Minibinder design against Flavobacterium kingsejongi TsaE

Target, tRNA threonylcarbamoyladenosine biosynthesis protein TsaE: MEIEFRLDTITKVADQIIANHPKKIILFHGPMGVGKTTLIKALTKALGVTDATSSPTFSLVNEYQTKDNGTIYHFDLYRLQKEEEAYDMGIDEYLYSDEICLIEWPEKIPNLIPEDHTTITLKITTDNQRYLLMK

Starting binder: SEKEEKARKAYKKARRMYRNIEEYEKALAKVEKNFGKGSKFYKAFLARLKEMKEDLVQFIADYLASQ

Modelled complex:
Amino acid sequence: MEIEFRLDTITKVADQIIANHPKKIILFHGPMGVGKTTLIKALTKALGVTDATSSPTFSLVNEYQTKDNGTIYHFDLYRLQKEEEAYDMGIDEYLYSDEICLIEWPEKIPNLIPEDHTTITLKITTDNQRYLLMK
Amino acid sequence: SEKEEKARKAYKKARRMYRNIEEYEKALAKVEKNFGKGSKFYKAFLARLKEMKEDLVQFIADYLASQ
């Protein structure tokens, strides 16, 4: 699936992603400031997130609860220095929990990512335009 | 029936555990290739994979004992 969009239409983009039946593990690729976190927030809202909580220190994960008592995990791995650190924090327990995992900067953990995943790549095309590739 | 529903739920859970083992085996192969069998990383992965397999065996045993 390929989409050209402006950030002000990101809610529609989130709906289109969900309609295309992504895997539980979703990887987000793209440069800083492309809109990965903005899209993730739109996706969590579309999936029925009501509240968000996060661990106070050393946590790379935000946990969200949906109104159907489901859980969504959001990982921002930008500050991760070594892949082994993610393993030591127990990231495999989240990845194998059968809950939705939304992962920014998945390049930081190439050996830990399950093969059964969806990839979303974002690129800037013009000042207000983005390109999304979903595989 | 309640018995059929229990069996369906147990089957789904066992399938999910088995699928997770298969994915973890693929991850272990990548860790071996990139870090080698002597690495702390590989040894930790292998130990967890063994635990996952033991958990599946135990789950099946517990289910059969409950019949």

All structures and binding outcomes here were computed, not measured in experiments.

Round 1 edited the binder with Ala27→Val/Phe41→Ile/Phe45→Met. Ala27, on helix 1, had grazed target Tyr96 and Asn111. On helix 2, both phenylalanines had packed on target Tyr87 and Leu112, and Phe41 also on Glu83 and Glu84. The edits were expected to enhance affinity greatly, and the variant became the parent sequence. Val27 reached target Leu112, Ile41 kept Glu84 and Tyr87, and Met45 kept Tyr87 and Leu112. Aliphatic side chains may have fitted this hydrophobic patch better, though no single edit could be credited.

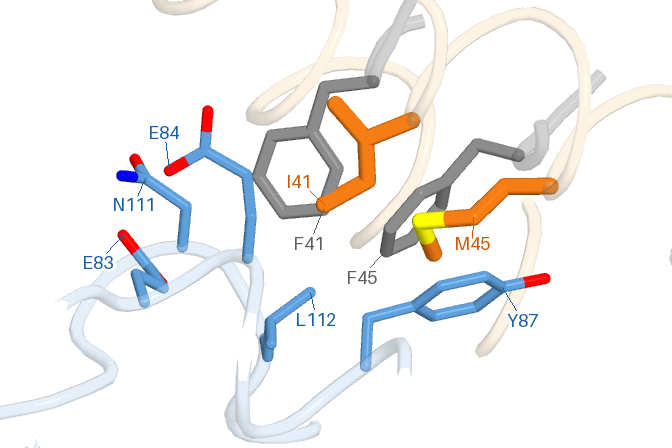
Phe41→Ile/Phe45→Met near target Tyr87 and Leu112, with old side chains gray, new ones orange and target residues blue. Throughout, dashed lines are the polar contacts of just the one model drawn; the text counts only contacts that most of the models share.

Round 2 tried Lys6→Arg/Tyr24→Ala/Val31→Ala on helix 1. Lys6 had no steady contact, Tyr24 hydrogen-bonded to target Asp92 and packed on Tyr96, and Val31 brushed target Asn111 and Leu112. The combination was predicted to be severely damaging. No reliable binding pose emerged, perhaps because shortening both interface side chains removed too much support.

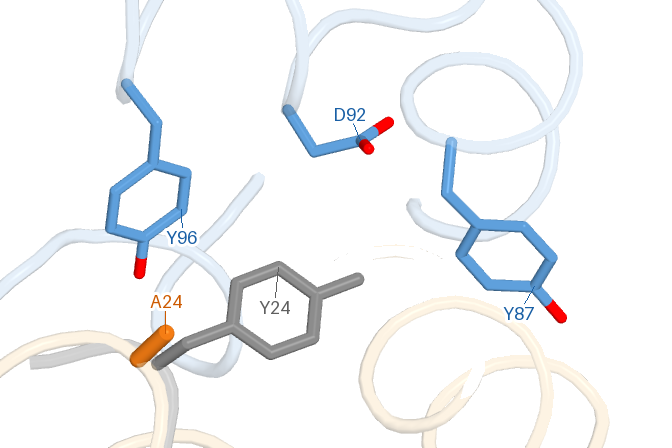
Tyr24→Ala with target Tyr87, Asp92 and Tyr96.

Round 3 made only Lys6→Arg/Tyr24→Ala, again replacing the noncontacting lysine and the tyrosine bonded to target Asp92. This was expected to reduce affinity. Arg6 made no steady contact, and Ala24 kept target Tyr96 but lost Asp92. The milder loss than in round 2 suggested that Val31 helped hold this parent sequence in place.

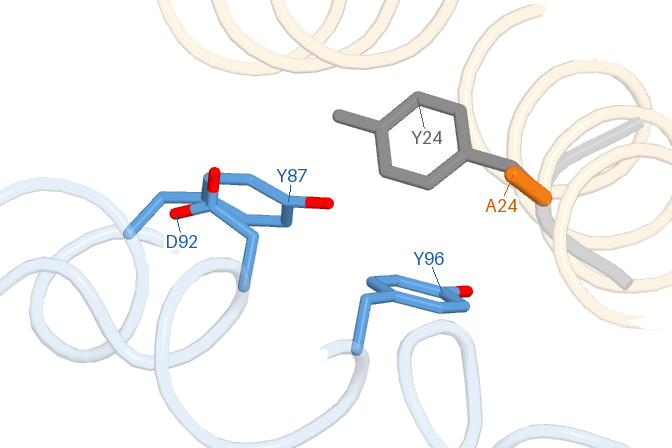
Tyr24→Ala beside target Asp92 and Tyr96.

In round 4, Arg16→Tyr/Ala44→His replaced a helix 1 salt bridge to target Asp98 and a small helix 2 side chain resting on target Tyr87. The pair was predicted to be damaging. Tyr16 hydrogen-bonded to the backbone of target Tyr96 and Asp98, and His44 stayed on Tyr87. Losing the charge pair or adding bulk at 44 may have outweighed the new bonds.

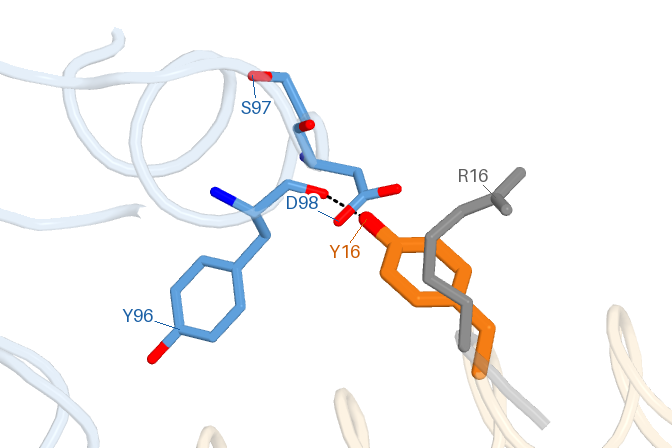
Arg16→Tyr with target Tyr96, Ser97 and Asp98.

Round 5, Arg16→His/Tyr24→Leu, changed the binder's partners for target Asp98 and Asp92. A large reduction in affinity was expected. His16 still packed on target Asp98 and Leu24 on Tyr96, but the salt bridge and the tyrosine's hydrogen bond were gone. Losing both plausibly cost more than binder Arg48 recovered by pairing with target Asp92.

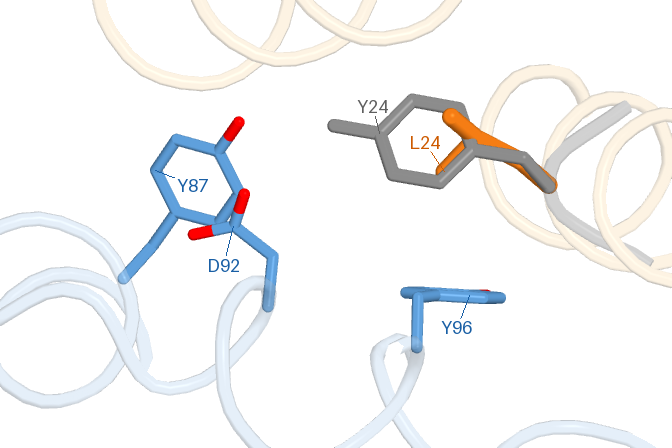
Tyr24→Leu with target Tyr87, Asp92 and Tyr96.

Round 6 introduced Lys26→Gln/Val27→Met/Ala44→Ile at residues that lay against target Glu115, Leu112 and Tyr87, respectively. These edits were predicted to be highly damaging, and the binder could not be placed with confidence. Larger side chains at 27 and 44 may have crowded the interface, while glutamine removed a positive charge beside an acid.

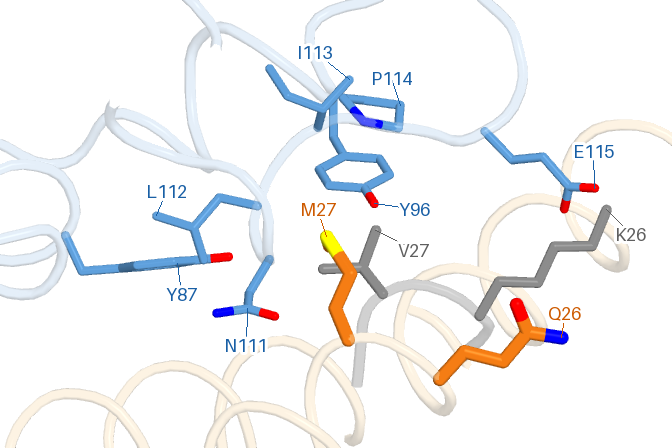
Lys26→Gln/Val27→Met near target Leu112 and Glu115.

Round 7 tested Phe35→Leu/Ala44→Gly. Phe35, on helix 1, had touched target Glu83, Glu84 and Asn111, and Ala44 had touched Tyr87. The pair was predicted to be advantageous and was carried forward as the new parent sequence. Leu35 kept only target Asn111, and Gly44 hardly met Tyr87. Binder Lys30 gained a hydrogen bond to the backbone of target Pro110, and Glu23 packed on target Glu115. Less bulk may have let helix 1 settle against this loop.

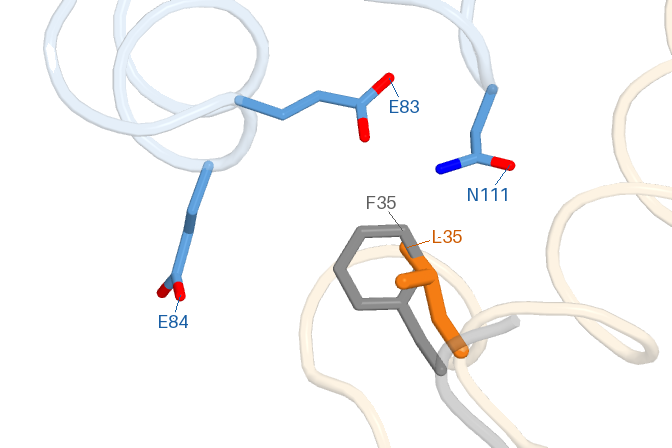
Phe35→Leu with target Glu83, Glu84 and Asn111.

Round 8 applied Lys6→Arg/Tyr24→Ala/Val31→Ala to this parent sequence, where Lys6 lacked a steady contact, Tyr24 met target Asp92 and Tyr96, and Val31 packed on Asn111. The edits were predicted to be tolerated, with about the same affinity, and were not kept. Ala24 retained target Tyr96, while Arg6 and Ala31 had no steady partners. The contrast with round 2 suggested that the round 7 edits had lessened the binder's reliance on Tyr24 and Val31.

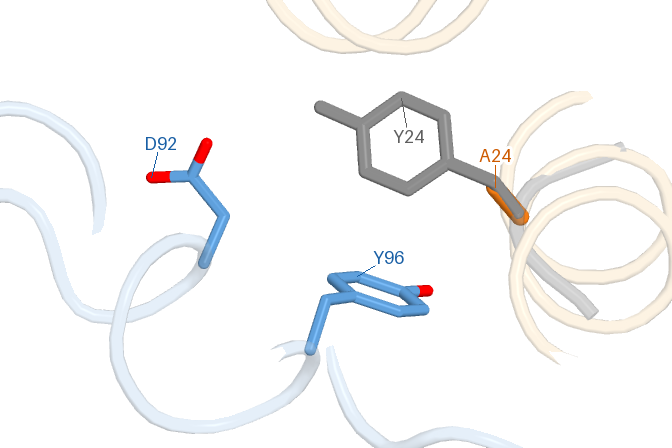
Tyr24→Ala with target Asp92 and Tyr96.

Round 9 made Lys26→Arg/Gly44→Tyr, where the lysine lay on target Glu115 and the glycine skimmed Tyr87. The variant was expected to reduce affinity sharply. Arg26 formed a salt bridge with target Glu115 and Tyr44 packed on Tyr87, so the contacts did not explain the loss. Bulk at 44 was one possible cause.

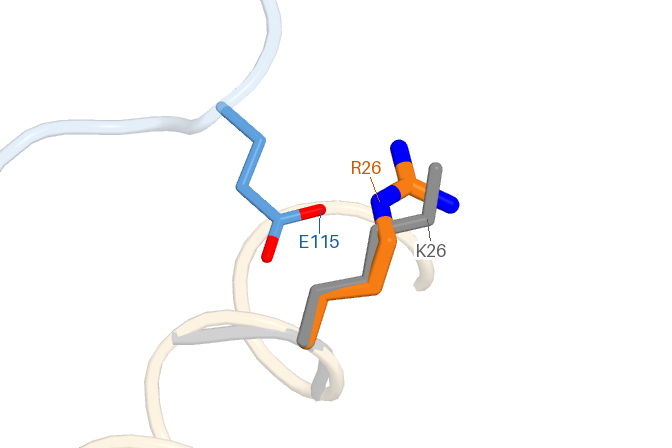
Lys26→Arg with target Glu115.

Round 10 tried Glu23→Asn/Lys26→Ser on helix 1. Glu23 had packed on target Tyr96 and Pro114 and hydrogen-bonded to the backbone of Glu115 and Asp116; Lys26 had touched Glu115. The change was predicted to be damaging. Ser26 hydrogen-bonded to target Glu115, but Asn23 only grazed Tyr96. A glutamate can accept hydrogen bonds from backbone amides, and the shorter asparagine probably could not reach them.

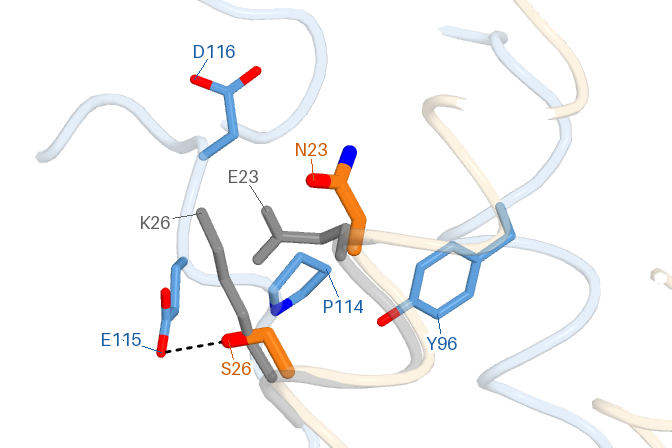
Glu23→Asn/Lys26→Ser with target Tyr96, Pro114, Glu115 and Asp116.

In round 11, Tyr24→Ala/Glu32→Lys/Glu51→Gln replaced the tyrosine on target Asp92 and Tyr96 and two glutamates without steady contacts. Affinity was expected to stay about level, and the parent sequence was retained. Ala24 still touched target Tyr96, Lys32 and Gln51 found no partners, and binder Met45 picked up target Tyr87 and Asp92. The tyrosine's hydrogen bond again seemed dispensable in this background.

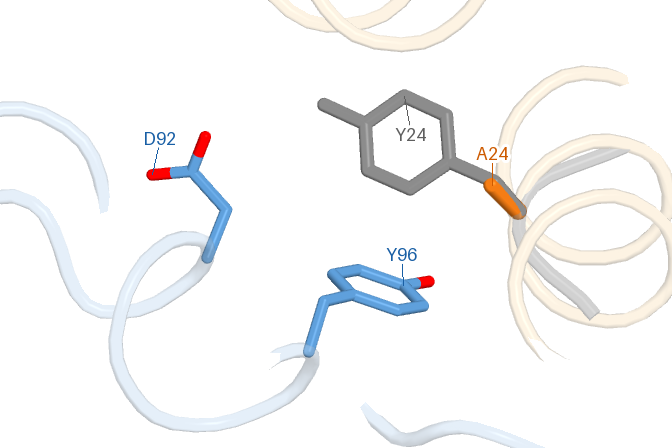
Tyr24→Ala near target Asp92 and Tyr96.

Round 12 combined Tyr24→Leu/Lys40→Asp/Ile41→Tyr. Tyr24 had met target Asp92 and Tyr96; on helix 2, Lys40 had formed salt bridges with target Glu84 and Asp88, and Ile41 had packed on Tyr87. The set was predicted to be very damaging and yielded no dependable pose. An aspartate facing target acids would likely be repelled, although the other edits could have contributed.

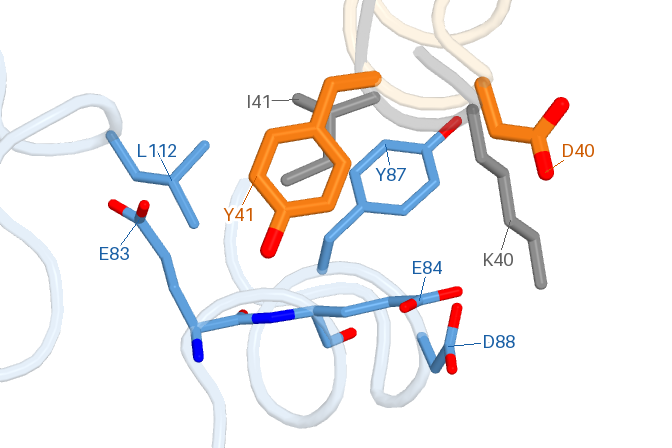
Lys40→Asp/Ile41→Tyr near target Glu84, Tyr87 and Asp88.

Round 13, Arg16→Ala/Val31→Glu/Gly44→Asp, altered the salt bridge to target Asp98, the packing on Asn111 and the slight contact with Tyr87. A steep fall in affinity was expected, and the binder's position was uncertain. Every edit made the binder more negative, which probably suited this acidic surface poorly.

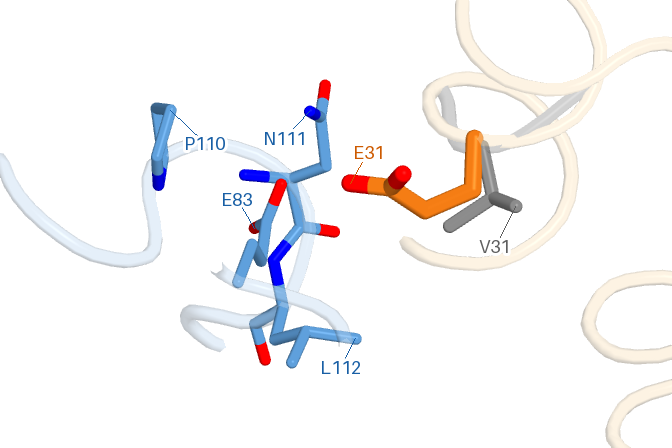
Val31→Glu, laid onto the parent sequence's pose, near target Glu83, Asn111 and Leu112.

Round 14 made Tyr24→Ala/Val27→Gln, changing the residue on target Asp92 and Tyr96 and the one on Leu112. This was predicted to be strongly damaging. Ala24 kept target Tyr96, while Gln27 traded Leu112 packing for hydrogen bonds to the backbone of Asn111 and Ile113. Binder Lys30 lost its own bond to target Ile113. Since this parent sequence had tolerated Ala24 in other combinations, the polar residue at 27 was the likelier cause.

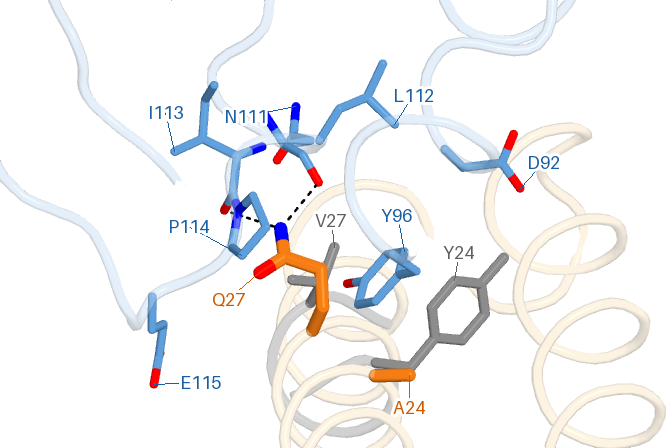
Tyr24→Ala/Val27→Gln near target Tyr96, Asn111, Leu112 and Ile113.

Round 15 tested Arg19→Asn/Ile41→Asn. Arg19, on helix 1, had brushed target Asp98, and Ile41 had packed on Tyr87. The pair was expected to reduce affinity substantially. Asn19 made no steady contact, Asn41 remained on target Tyr87, and binder Lys40 lost its salt bridge to target Glu84. A polar amide was probably a poor substitute for isoleucine against the aromatic ring.

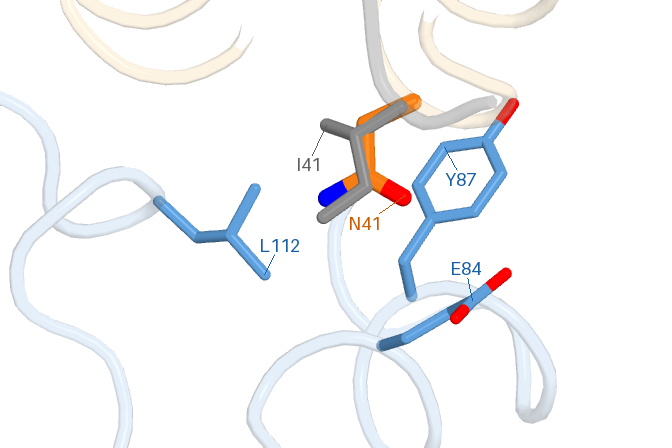
Ile41→Asn with target Glu84, Tyr87 and Leu112.

In round 16, Lys26→Arg/Val27→Ala changed the residues resting on target Glu115 and Leu112. The edits were predicted to be badly damaging. Arg26 again paired with target Glu115, but Ala27 lost Leu112, and binder Lys30 lost its bond to target Ile113. Alanine may have been too small for the hydrophobic site, though Arg26, shared with round 9, could also have been responsible.

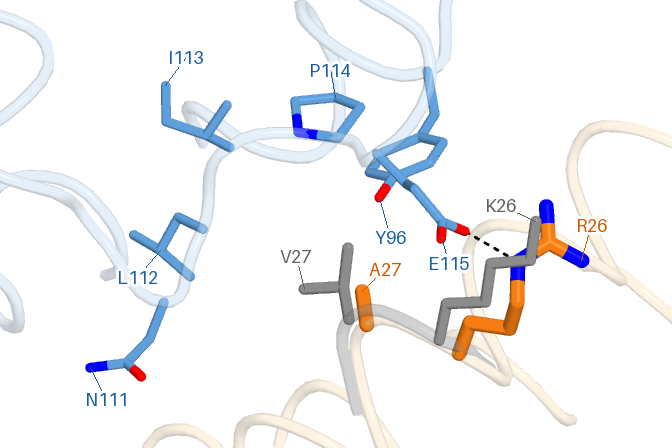
Lys26→Arg/Val27→Ala near target Leu112, Ile113 and Glu115.

Round 17 tried Leu35→Ala/Met45→Leu. Leu35 had packed on target Asn111, while Met45 only lightly touched Tyr87 and Leu112. Affinity was expected to drop greatly. Ala35 lost its contact, and Leu45 packed on target Tyr87. Position 35 may have needed more bulk than alanine, or branched leucine may have fitted less well than flexible methionine.

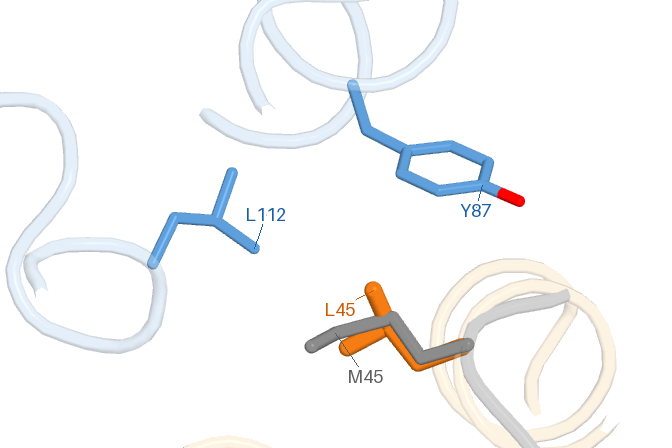
Met45→Leu with target Tyr87 and Leu112.

Round 18 made Glu23→Arg/Arg48→Leu. Glu23 had bonded to the backbone of target Glu115 and Asp116, and Arg48, on helix 2, had grazed Asp92. The variant was predicted to be severely damaging. Arg23 kept target Tyr96 and bonded to the backbone of Leu95 instead, while Leu48 stayed marginal. Arginine cannot accept hydrogen bonds as glutamate does, which plausibly released the loop.

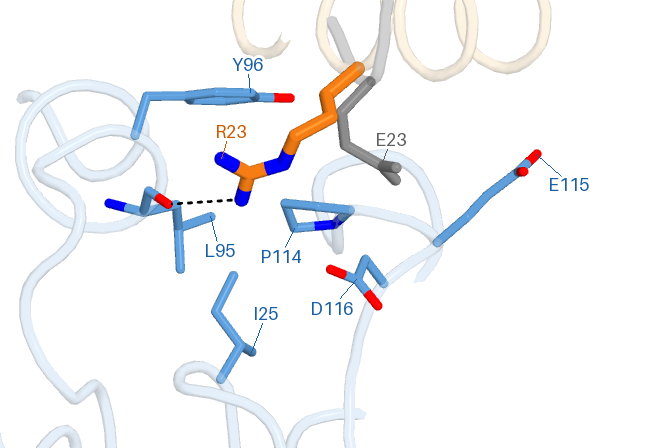
Glu23→Arg near target Leu95, Tyr96, Glu115 and Asp116.

Round 19, Glu23→Lys/Ile41→Leu, replaced the glutamate holding the target's Pro114–Asp116 loop and the isoleucine on Tyr87. It was expected to reduce affinity by a wide margin. Leu41 kept target Tyr87 and added Glu83 and Leu112, but Lys23 merely brushed Tyr96. As in rounds 10 and 18, the lost backbone bonds were the likely cause, although position 23 was never edited alone.

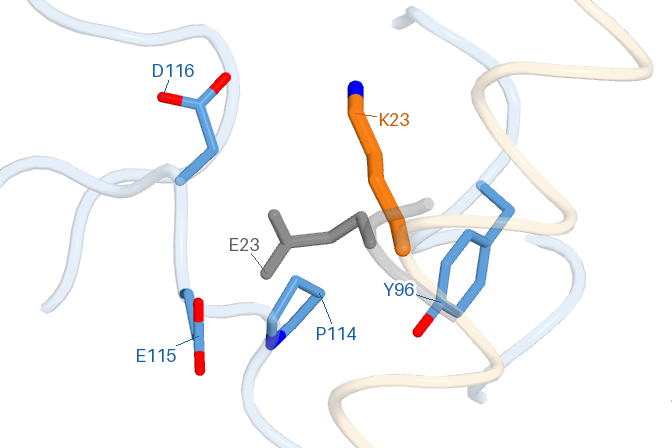
Glu23→Lys with target Tyr96, Pro114, Glu115 and Asp116.

The best design came from round 7 and carried Ala27→Val/Phe35→Leu/Phe41→Ile/Ala44→Gly/Phe45→Met. It had a confidently modelled interface and was expected to have far higher affinity than the starting binder.

Final binder: SEKEEKARKAYKKARRMYRNIEEYEKVLAKVEKNLGKGSKIYKGMLARLKEMKEDLVQFIADYLASQ

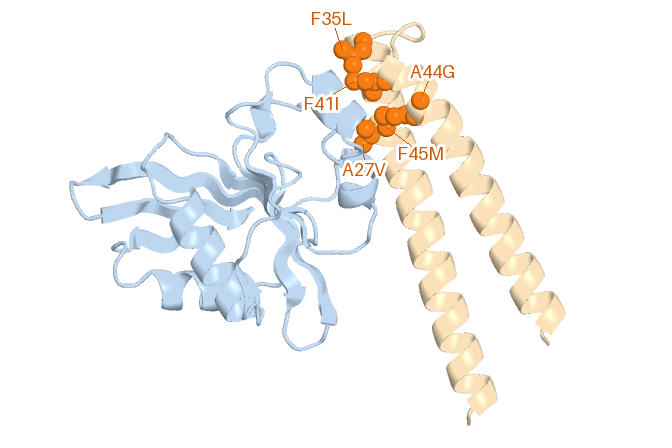
The final complex, with the target pale blue, the binder pale orange and side chains changed from the start as orange spheres.

The predictions favored moderately sized aliphatic binder residues at the center: Val27 on target Leu112, Ile41 on Tyr87 and Leu35 on Asn111, with Met45 nearby and glycine at 44. Around them, they favored binder Arg16, Lys26 and Lys40 facing target Asp98, Glu115 and Glu84/Asp88, and binder Glu23 and Lys30 bonding to the backbone of the target's Pro110–Asp116 loop. Binder Asn20 and Asn34 bonded to target Tyr96 and Asn111 but were never varied, while Tyr24 and Val31 could shrink to alanine in the final background.

Because edits always came in groups, the features to avoid were inferred: bulk at 44, polar residues at 27 or 41, alanine at 27 or 35, and acids at 31, 40 or 44. The predictions also disfavored replacing Glu23, even with a positive residue that might seem to suit so acidic a target.